Reading a nanobody interface on an archaeal PIN domain

A phenylalanine on a strand of the target, an archaeal PIN domain-containing protein, offers an aromatic ring right beside acidic loop residues. What should a nanobody bring to such a surface?

Target sequence: MKVLIESSAIIEYLKGNAKVKEIISNSEDFYVSTLTIFEVLLGKVEENKILDFLSAFNVIGLNKKDSIIASRIYKRLRDKGKLIGYFDILISAQAINRDLTLVTKDTDFLKVADEFNELKVALIT

Starting nanobody: QLQLVESGGGLVQAGGSMRLSCAASRNIIDYAVGWHRQAPGKQRELVAKIAKSYTFYADSVKGRFTISRDNTKNTVYLQMNSLKVEDTAVYYCAATKELDERRYWGQGTQVTVSS

Co-folded model of the target and the binder:
């Protein structure tokens, strides 16, 4: 499987979480969103260490189709009283659009997967 | 544009060794460079990747394969030891400039491991 690693999973990897290392080592390829790069760098992290680590990843940006998918996710979740953060919605759309498995510790992504079966989530603990 | 040319593939007996080379058309110090392979009827998979301070290996090749780079020759190597029939594939070199969305691919080199 091809994986998209988001902020919570990046942090878990840097803490030494063996599950995240295993997922990367067994993946066909691994990706990070430009949105995730921004989000991780807002935390208390050493910028040079983070950028060096992330330089090994395939980077994906936000395109027009991602934004269209994200708007559909937002409206569906809002109408069902399950709304989550904008970044999580955008990252979910990026994963759906590219058929990537989203790797995360954040259970909010399961709210998206419940409504959109195109989203594949690998939840880490 | 960055051009990548793989070489060093061929036929080898199981248990043997082989070294692949990926020659780049320019300096690659700021690139992450990976080897991927694709066996017939299989999905392409990452084998190994080298970045500034990090190397990554697929579990299937750990302890048998070593990725290295020589920035003075703009070349990345994959040393493959203790080869198995299951290592038979077309091997592709891929490079991404640090935190850039652009990814460059070589044309591939065939590795065939006979029992």
């Amino acid at each position: 499987m091809k994986v998209l690693i988001e902020s919570s999973a990046i942090i878990e990897y840097l803490k030494g979480n063996a599950k995240v290392k295993e997922i990367i080592s067994n993946s066909e390829d691994f990706y990070v969103s430009t949105l995730t790069i921004f989000e991780v760098l807002l935390g208390k992290v050493e910028e040079n260490k983070i950028l060096d680590f992330l330089s090994a990843f395939n980077v994906i940006g936000l395109n027009k189709k991602d934004s269209i998918i994200a708007s559909r996710i937002y409206k569906r979740l809002r109408d069902k009283g399950k709304l989550i953060g904008y970044f999580d919605i955008l990252i979910s759309a990026q994963a759906i659009n590219r058929d990537l498995t989203l790797v995360t510790k954040d259970t909010d992504f399961l709210k998206v997967a419940d409504e959109f079966n195109e989203l594949k989530v690998a939840l880490i603990t | 544009q960055l051009q990548l040319v793989e070489s060093g593939g061929g036929l080898v007996q199981a248990g043997g060794s082989m070294r692949l080379s990926c020659a780049a058309s320019r300096n690659i110090i700021d690139y992450a460079v990976g080897w991927h392979r694709q066996a017939p009827g299989k999905q392409r998979e990452l084998v190994a990747k080298i970045a500034k301070s990090y190397t990554f290996y697929a579990d299937s090749v750990k302890g048998r394969f070593t990725i290295s780079r020589d920035n003075t020759k703009n070349t990345v190597y994959l040393q493959m030891n203790s080869l198995k029939v299951e290592d038979t594939a077309v091997y592709y070199c891929a490079a991404t400039k640090e935190l850039d969305e652009r990814r460059y691919w070589g044309q591939g080199t065939q590795v065939t491991v006979s029992s």

All structures and binding effects here are computed, and none is measured in a laboratory. Numbering runs sequentially along each chain, and residues belong to the nanobody unless marked as the target's. Each mutant is made from and compared with the template, the best design so far.

What does K52G/S53V/Y54W do in CDR2?

Prediction: The mutant is expected to be a much weaker binder. In the template, S53 hydrogen-bonds to target D52, K52 grazes it, and Y54 rests against target D52 and F53. Valine lacks serine's hydroxyl, but with simultaneous mutations and no reliable pose, the cause stays open.

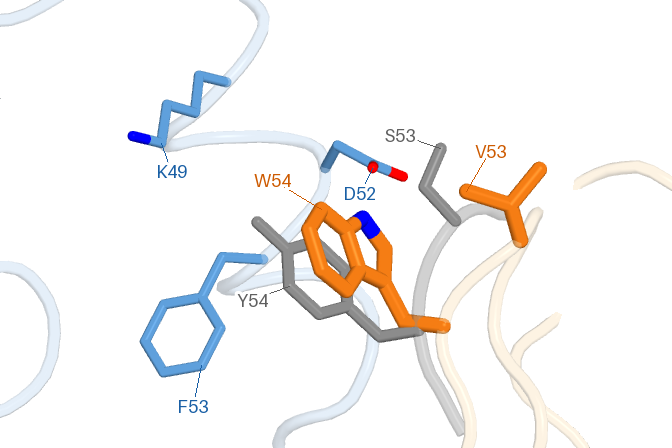
Y54W and S53V overlaid on the template's pose near target K49, D52 and F53, with old side chains gray, new ones orange and target residues blue. Only one of the repeated predictions is pictured each time, with dashes for its possible hydrogen bonds; the text goes by what most predictions agree on, which may be fewer bonds.

What follows from reversing a CDR3 charge with E101R?

Prediction: This is computed to be strongly unfavorable. E101 lies against target V59 and I60 and hydrogen-bonds to the backbone of target G61. Arginine, whose placement is uncertain, probably cannot replace glutamate as an acceptor.

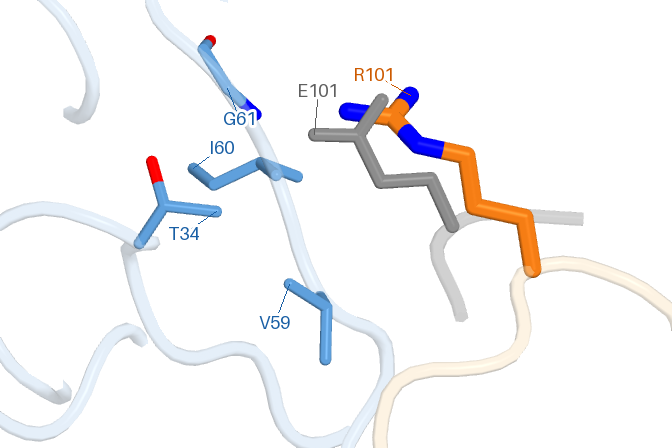
E101R beside target V59, I60 and G61.

How does L99I, also in CDR3, fare?

Prediction: It is predicted to weaken binding. L99 nestles against target L51 and L54. Isoleucine branches nearer the backbone and may fit differently, though no dependable structure shows how.

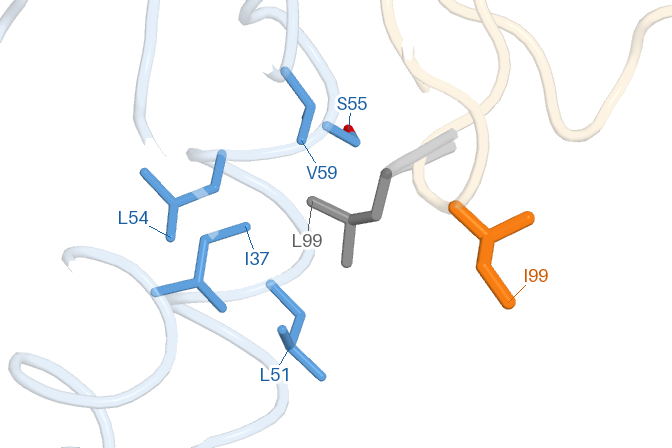
L99I overlaid on the template's pose near target L51 and L54.

What if E101D shortens the acid?

Prediction: The mutant is predicted to bind much worse. Its pose is unresolved, but aspartate may fall short of the target G61 backbone. Keeping the charge appears insufficient in this template.

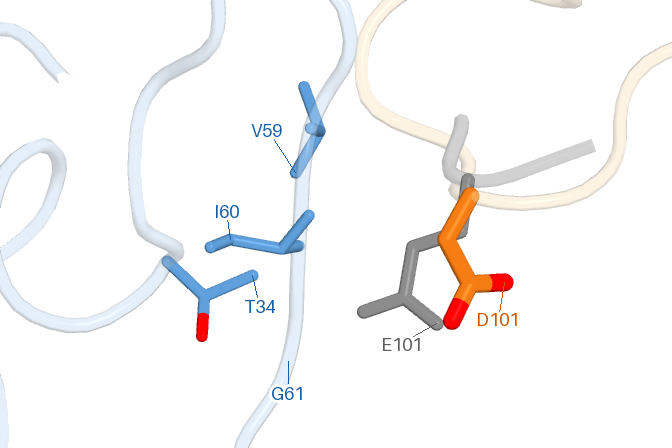
E101D beside target V59, I60 and G61.

And a small, neutral residue there, E101S?

Prediction: This is predicted to impair binding severely, again without a trustworthy pose. All three replacements suggest that this template uses both glutamate's reach and its chemistry along target V59 to G61.

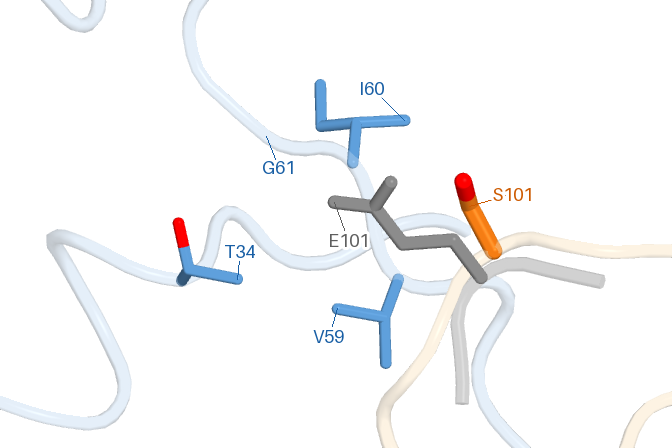
E101S beside target V59, I60 and G61.

What happens when F56L trades a CDR2 ring for an aliphatic chain?

Prediction: A much weaker binder is expected. F56 sits among target I24, F30, F53 and A56. Leucine cannot be placed with confidence, but plausibly covers less of this hydrophobic patch.

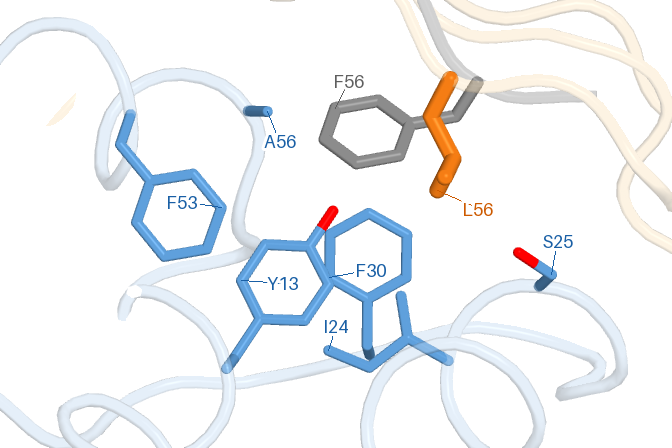
F56L among target I24, F30, F53 and A56.

What about A32L/A51S/E101D, one mutation in each CDR?

Prediction: The mutant is expected to be a much stronger binder and becomes the template. Where A32 only brushes target S55 and A56, L32 lies against target A56, F57 and N58. Position 51 exchanges contact with target A56 for a hydrogen bond to target S55. D101 leaves glutamate's partners for a salt bridge with target R98.

The neighbors shift too. K49 gains a salt bridge to target D29 and contact with target F30, and S53 gains a hydrogen bond to target S55. K49 and F56 stop packing against target A56, and L46 loses its backbone bond to target E28. Since E101D alone is computed to be unfavorable, its effect seems to depend on the accompanying mutations.

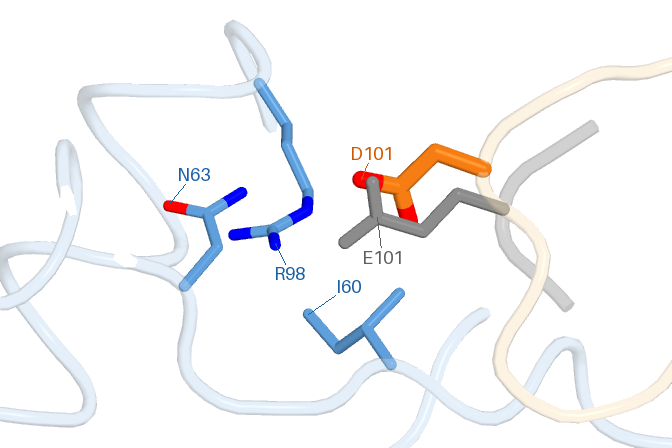
E101D near target I60, N63 and R98, with the old nanobody overlaid on the new pose.

How does this template respond to L32F/S51K/L99I, across the three CDRs?

Prediction: The combination is computed to be highly unfavorable, and no clear pose emerges. Larger residues may crowd the place of L32 at target A56 to N58 and that of S51 at target S55. L99, now joined to target V59 by a backbone hydrogen bond, could also be disturbed.

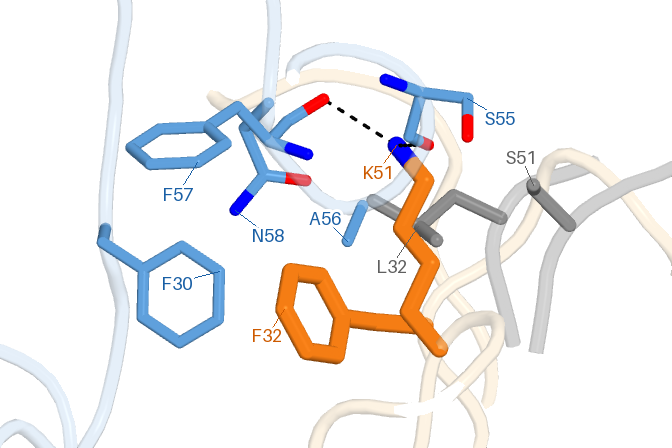
L32F and S51K near target S55, A56, F57 and N58.

What of S51N/Y54K/L99F, in CDR2 and CDR3?

Prediction: Binding is predicted to weaken greatly. The mutant replaces the serine bonded to target S55 and the ring covering target D52, F53 and A56, and adds bulk beside target V59. Without a credible pose, these effects cannot be separated.

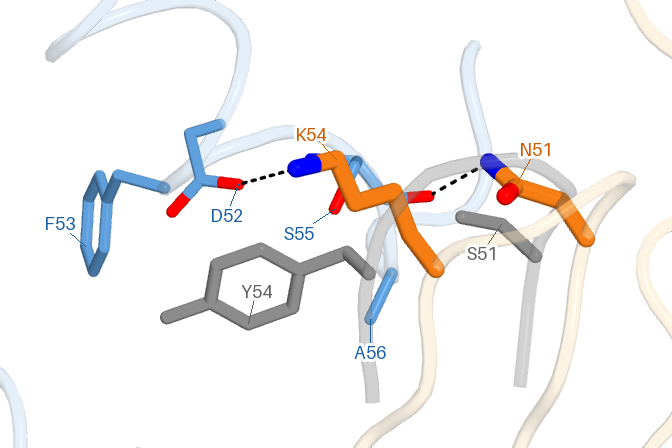
Y54K and S51N near target D52, F53, S55 and A56.

In the same loops, what does S53Y/F56Y/L99N do?

Prediction: It is predicted to bind far worse. Y53 leans on target D52 without serine's hydrogen bonds to target D52 and S55, and framework D59 loses its hold on target S25. Y56 still meets target I24 and F30, and N99 keeps the backbone bond to target V59. The lost polar contacts are a plausible cause.

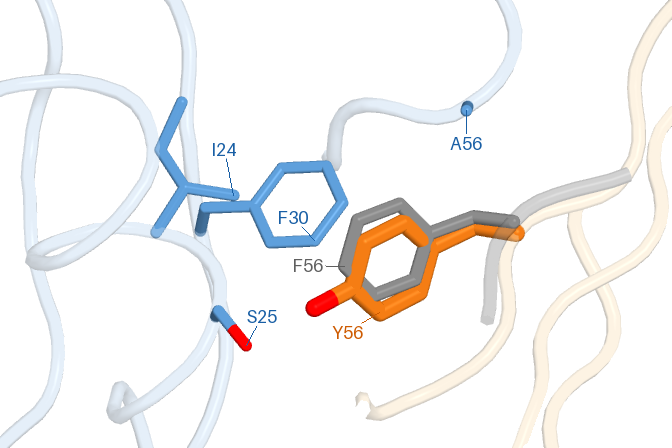
F56Y near target I24, S25 and F30.

What comes of L32T/S51T/R103K, again spanning the CDRs?

Prediction: A far weaker binder is expected, with its pose undetermined. Threonine offers less nonpolar surface than L32 and adds a methyl at position 51, beside target S55. Lysine may not reproduce the way R103 both pairs with target D29 and hydrogen-bonds to target Y31.

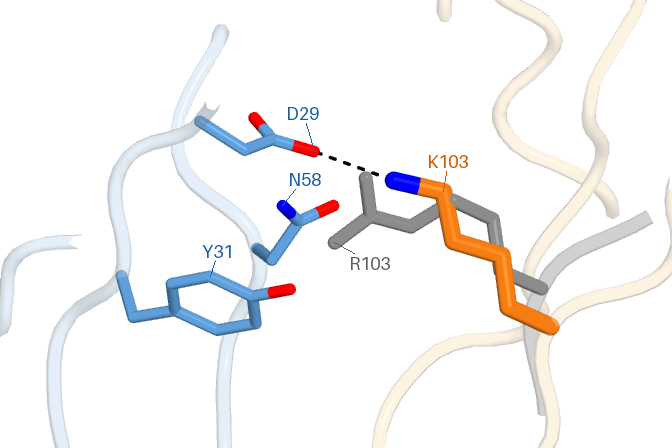
R103K near target D29, Y31 and N58.

How does I29V in CDR1 affect binding?

Prediction: It is computed to be about neutral, and the template stays. Neither residue touches the target consistently, which probably explains the indifference.

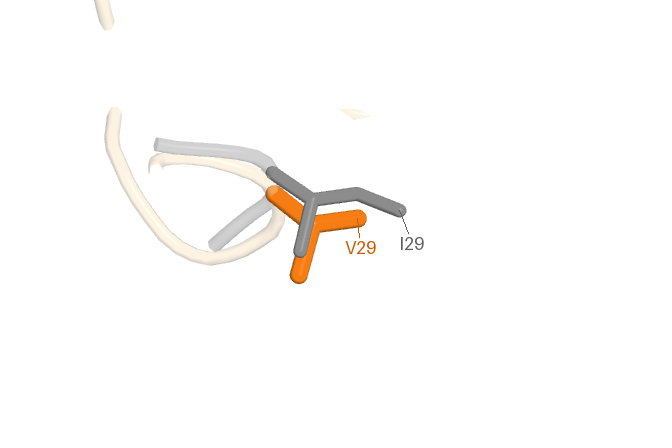
I29V, with no target residue close enough to draw.

What if Y54H puts a different ring in CDR2?

Prediction: The mutation is predicted to impair binding. Tyrosine lies against target D52, F53 and A56, whereas histidine only skims that surface, and S53 loses its hydrogen bond to target D52. The larger ring may help seat the loop.

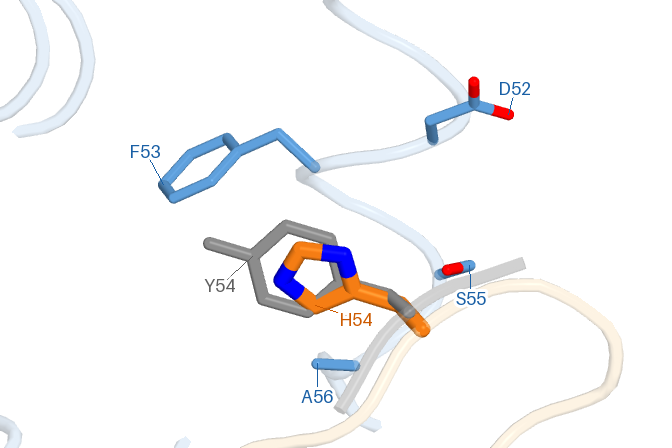
Y54H near target D52, F53, S55 and A56.

Where does Y54R/F56V/D101N, in CDR2 and CDR3, lead?

Prediction: This mutant is predicted to bind much worse. It gives up the ring on the target helix, the ring against target I24 and F30, and the charge paired with target R98. Any of these could matter, and no firm pose distinguishes them.

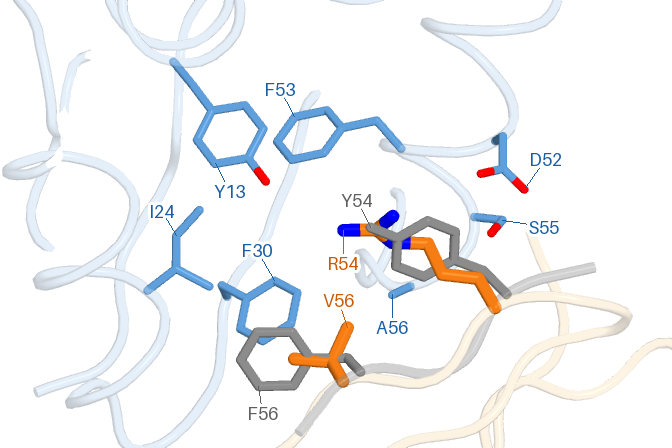
Y54R and F56V near target I24, F30, D52 and F53.

What does removing a CDR3 side chain with T96G do?

Prediction: It is predicted to improve binding, and this mutant becomes the template. T96 only grazes target N58, and glycine makes no lasting contact, so the contacts do not explain the gain. Extra backbone freedom might let the loop settle.

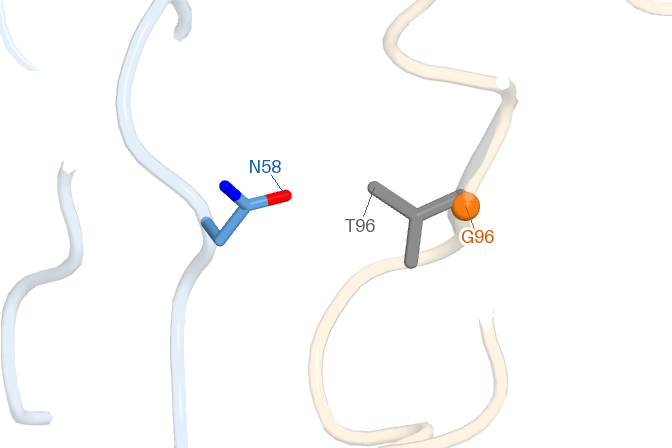
T96G near target N58.

What does S51K do on its own in CDR2?

Prediction: It is computed to be very unfavorable. Lysine scarcely reaches target S55 and drops serine's hydrogen bond. S53 loses its bonds to target D52 and S55, and framework H36 leaves target D29, although Y54 gains contact with target S55. The long chain probably displaces the loop.

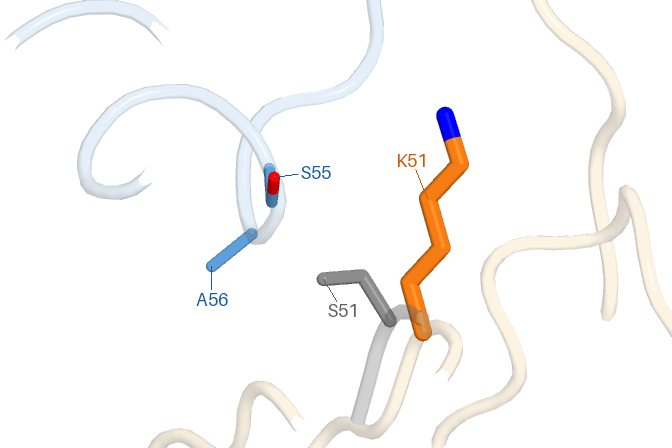
S51K beside target S55 and A56.

And returning to the starting residue with S51A?

Prediction: A weaker binder is expected. Alanine still touches target S55, but neither it nor S53 hydrogen-bonds there. This isolates the S51 hydroxyl, which appears to support its neighbor's bond as well as its own.

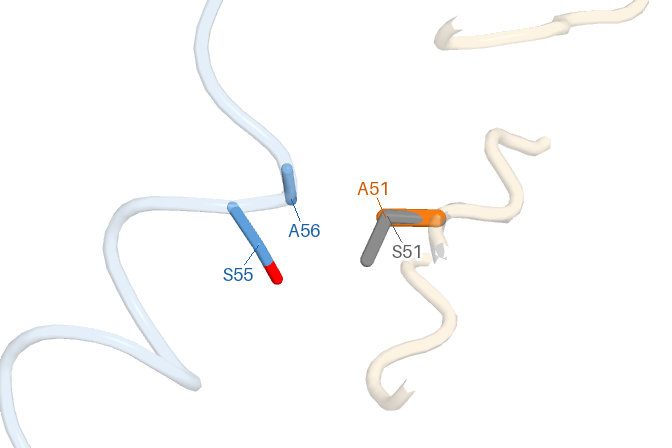
S51A beside target S55 and A56.

How does K49T/Y54T/A58Y, all within CDR2, turn out?

Prediction: It is predicted to weaken binding sharply. T49 loses lysine's salt bridge to target D29, contact with target F30 and hydrogen bond to the target A56 backbone. T54 meets target S55 in place of tyrosine's broader patch, S53 loses its hydrogen bonds, and H36 parts from target D29. Y58 gains a hydrogen bond to the target S25 backbone, while F56 and R103 settle against target A56 and N58 respectively, apparently without making up the loss.

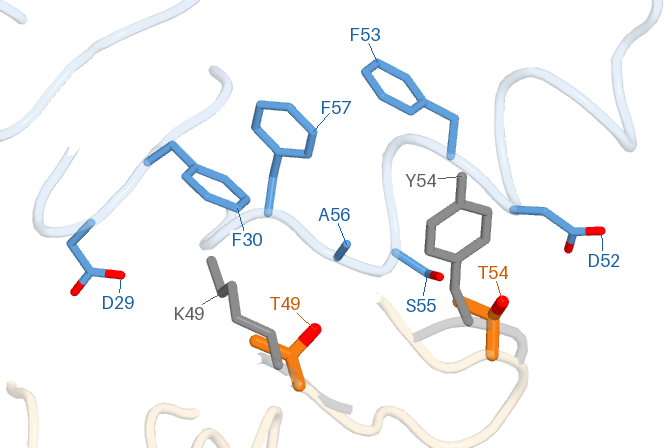
Y54T and K49T near target D29, F30, D52, S55 and A56.

The best design overall is A32L/A51S/T96G/E101D, predicted to bind far better than the start, with a confidently modelled interface.

Final nanobody: QLQLVESGGGLVQAGGSMRLSCAASRNIIDYLVGWHRQAPGKQRELVAKISKSYTFYADSVKGRFTISRDNTKNTVYLQMNSLKVEDTAVYYCAAGKELDDRRYWGQGTQVTVSS

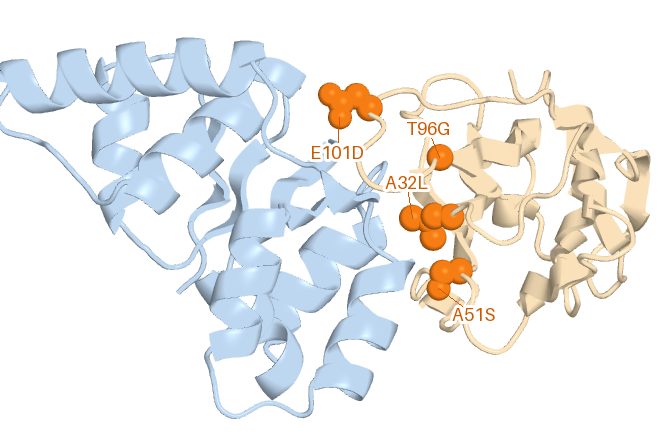
The final complex, with the target pale blue, the nanobody pale orange and side chains that differ from the start as orange spheres.

What, then, does this target want? The predictions favor aromatic F56 against target I24 and F30, Y54 over target D52, F53 and A56, and small hydroxyl side chains at 51 and 53 for target S55 and D52. They favor L32 against target A56 to N58 and D101 opposite target R98, though only as a set with S51. K49 and R103 supply positive charge around target D29, L99 pairs its backbone with target V59, and glycine is preferred to threonine at 96. Framework H36, R44, L46 and D59 line the target stretch from S25 to F30.

The predictions argue against lysine at 51, smaller side chains at 54 or 56, and combinations that remove the salt-bridging charges. They also caution against judging an acid at 101 apart from the residues that accompany it.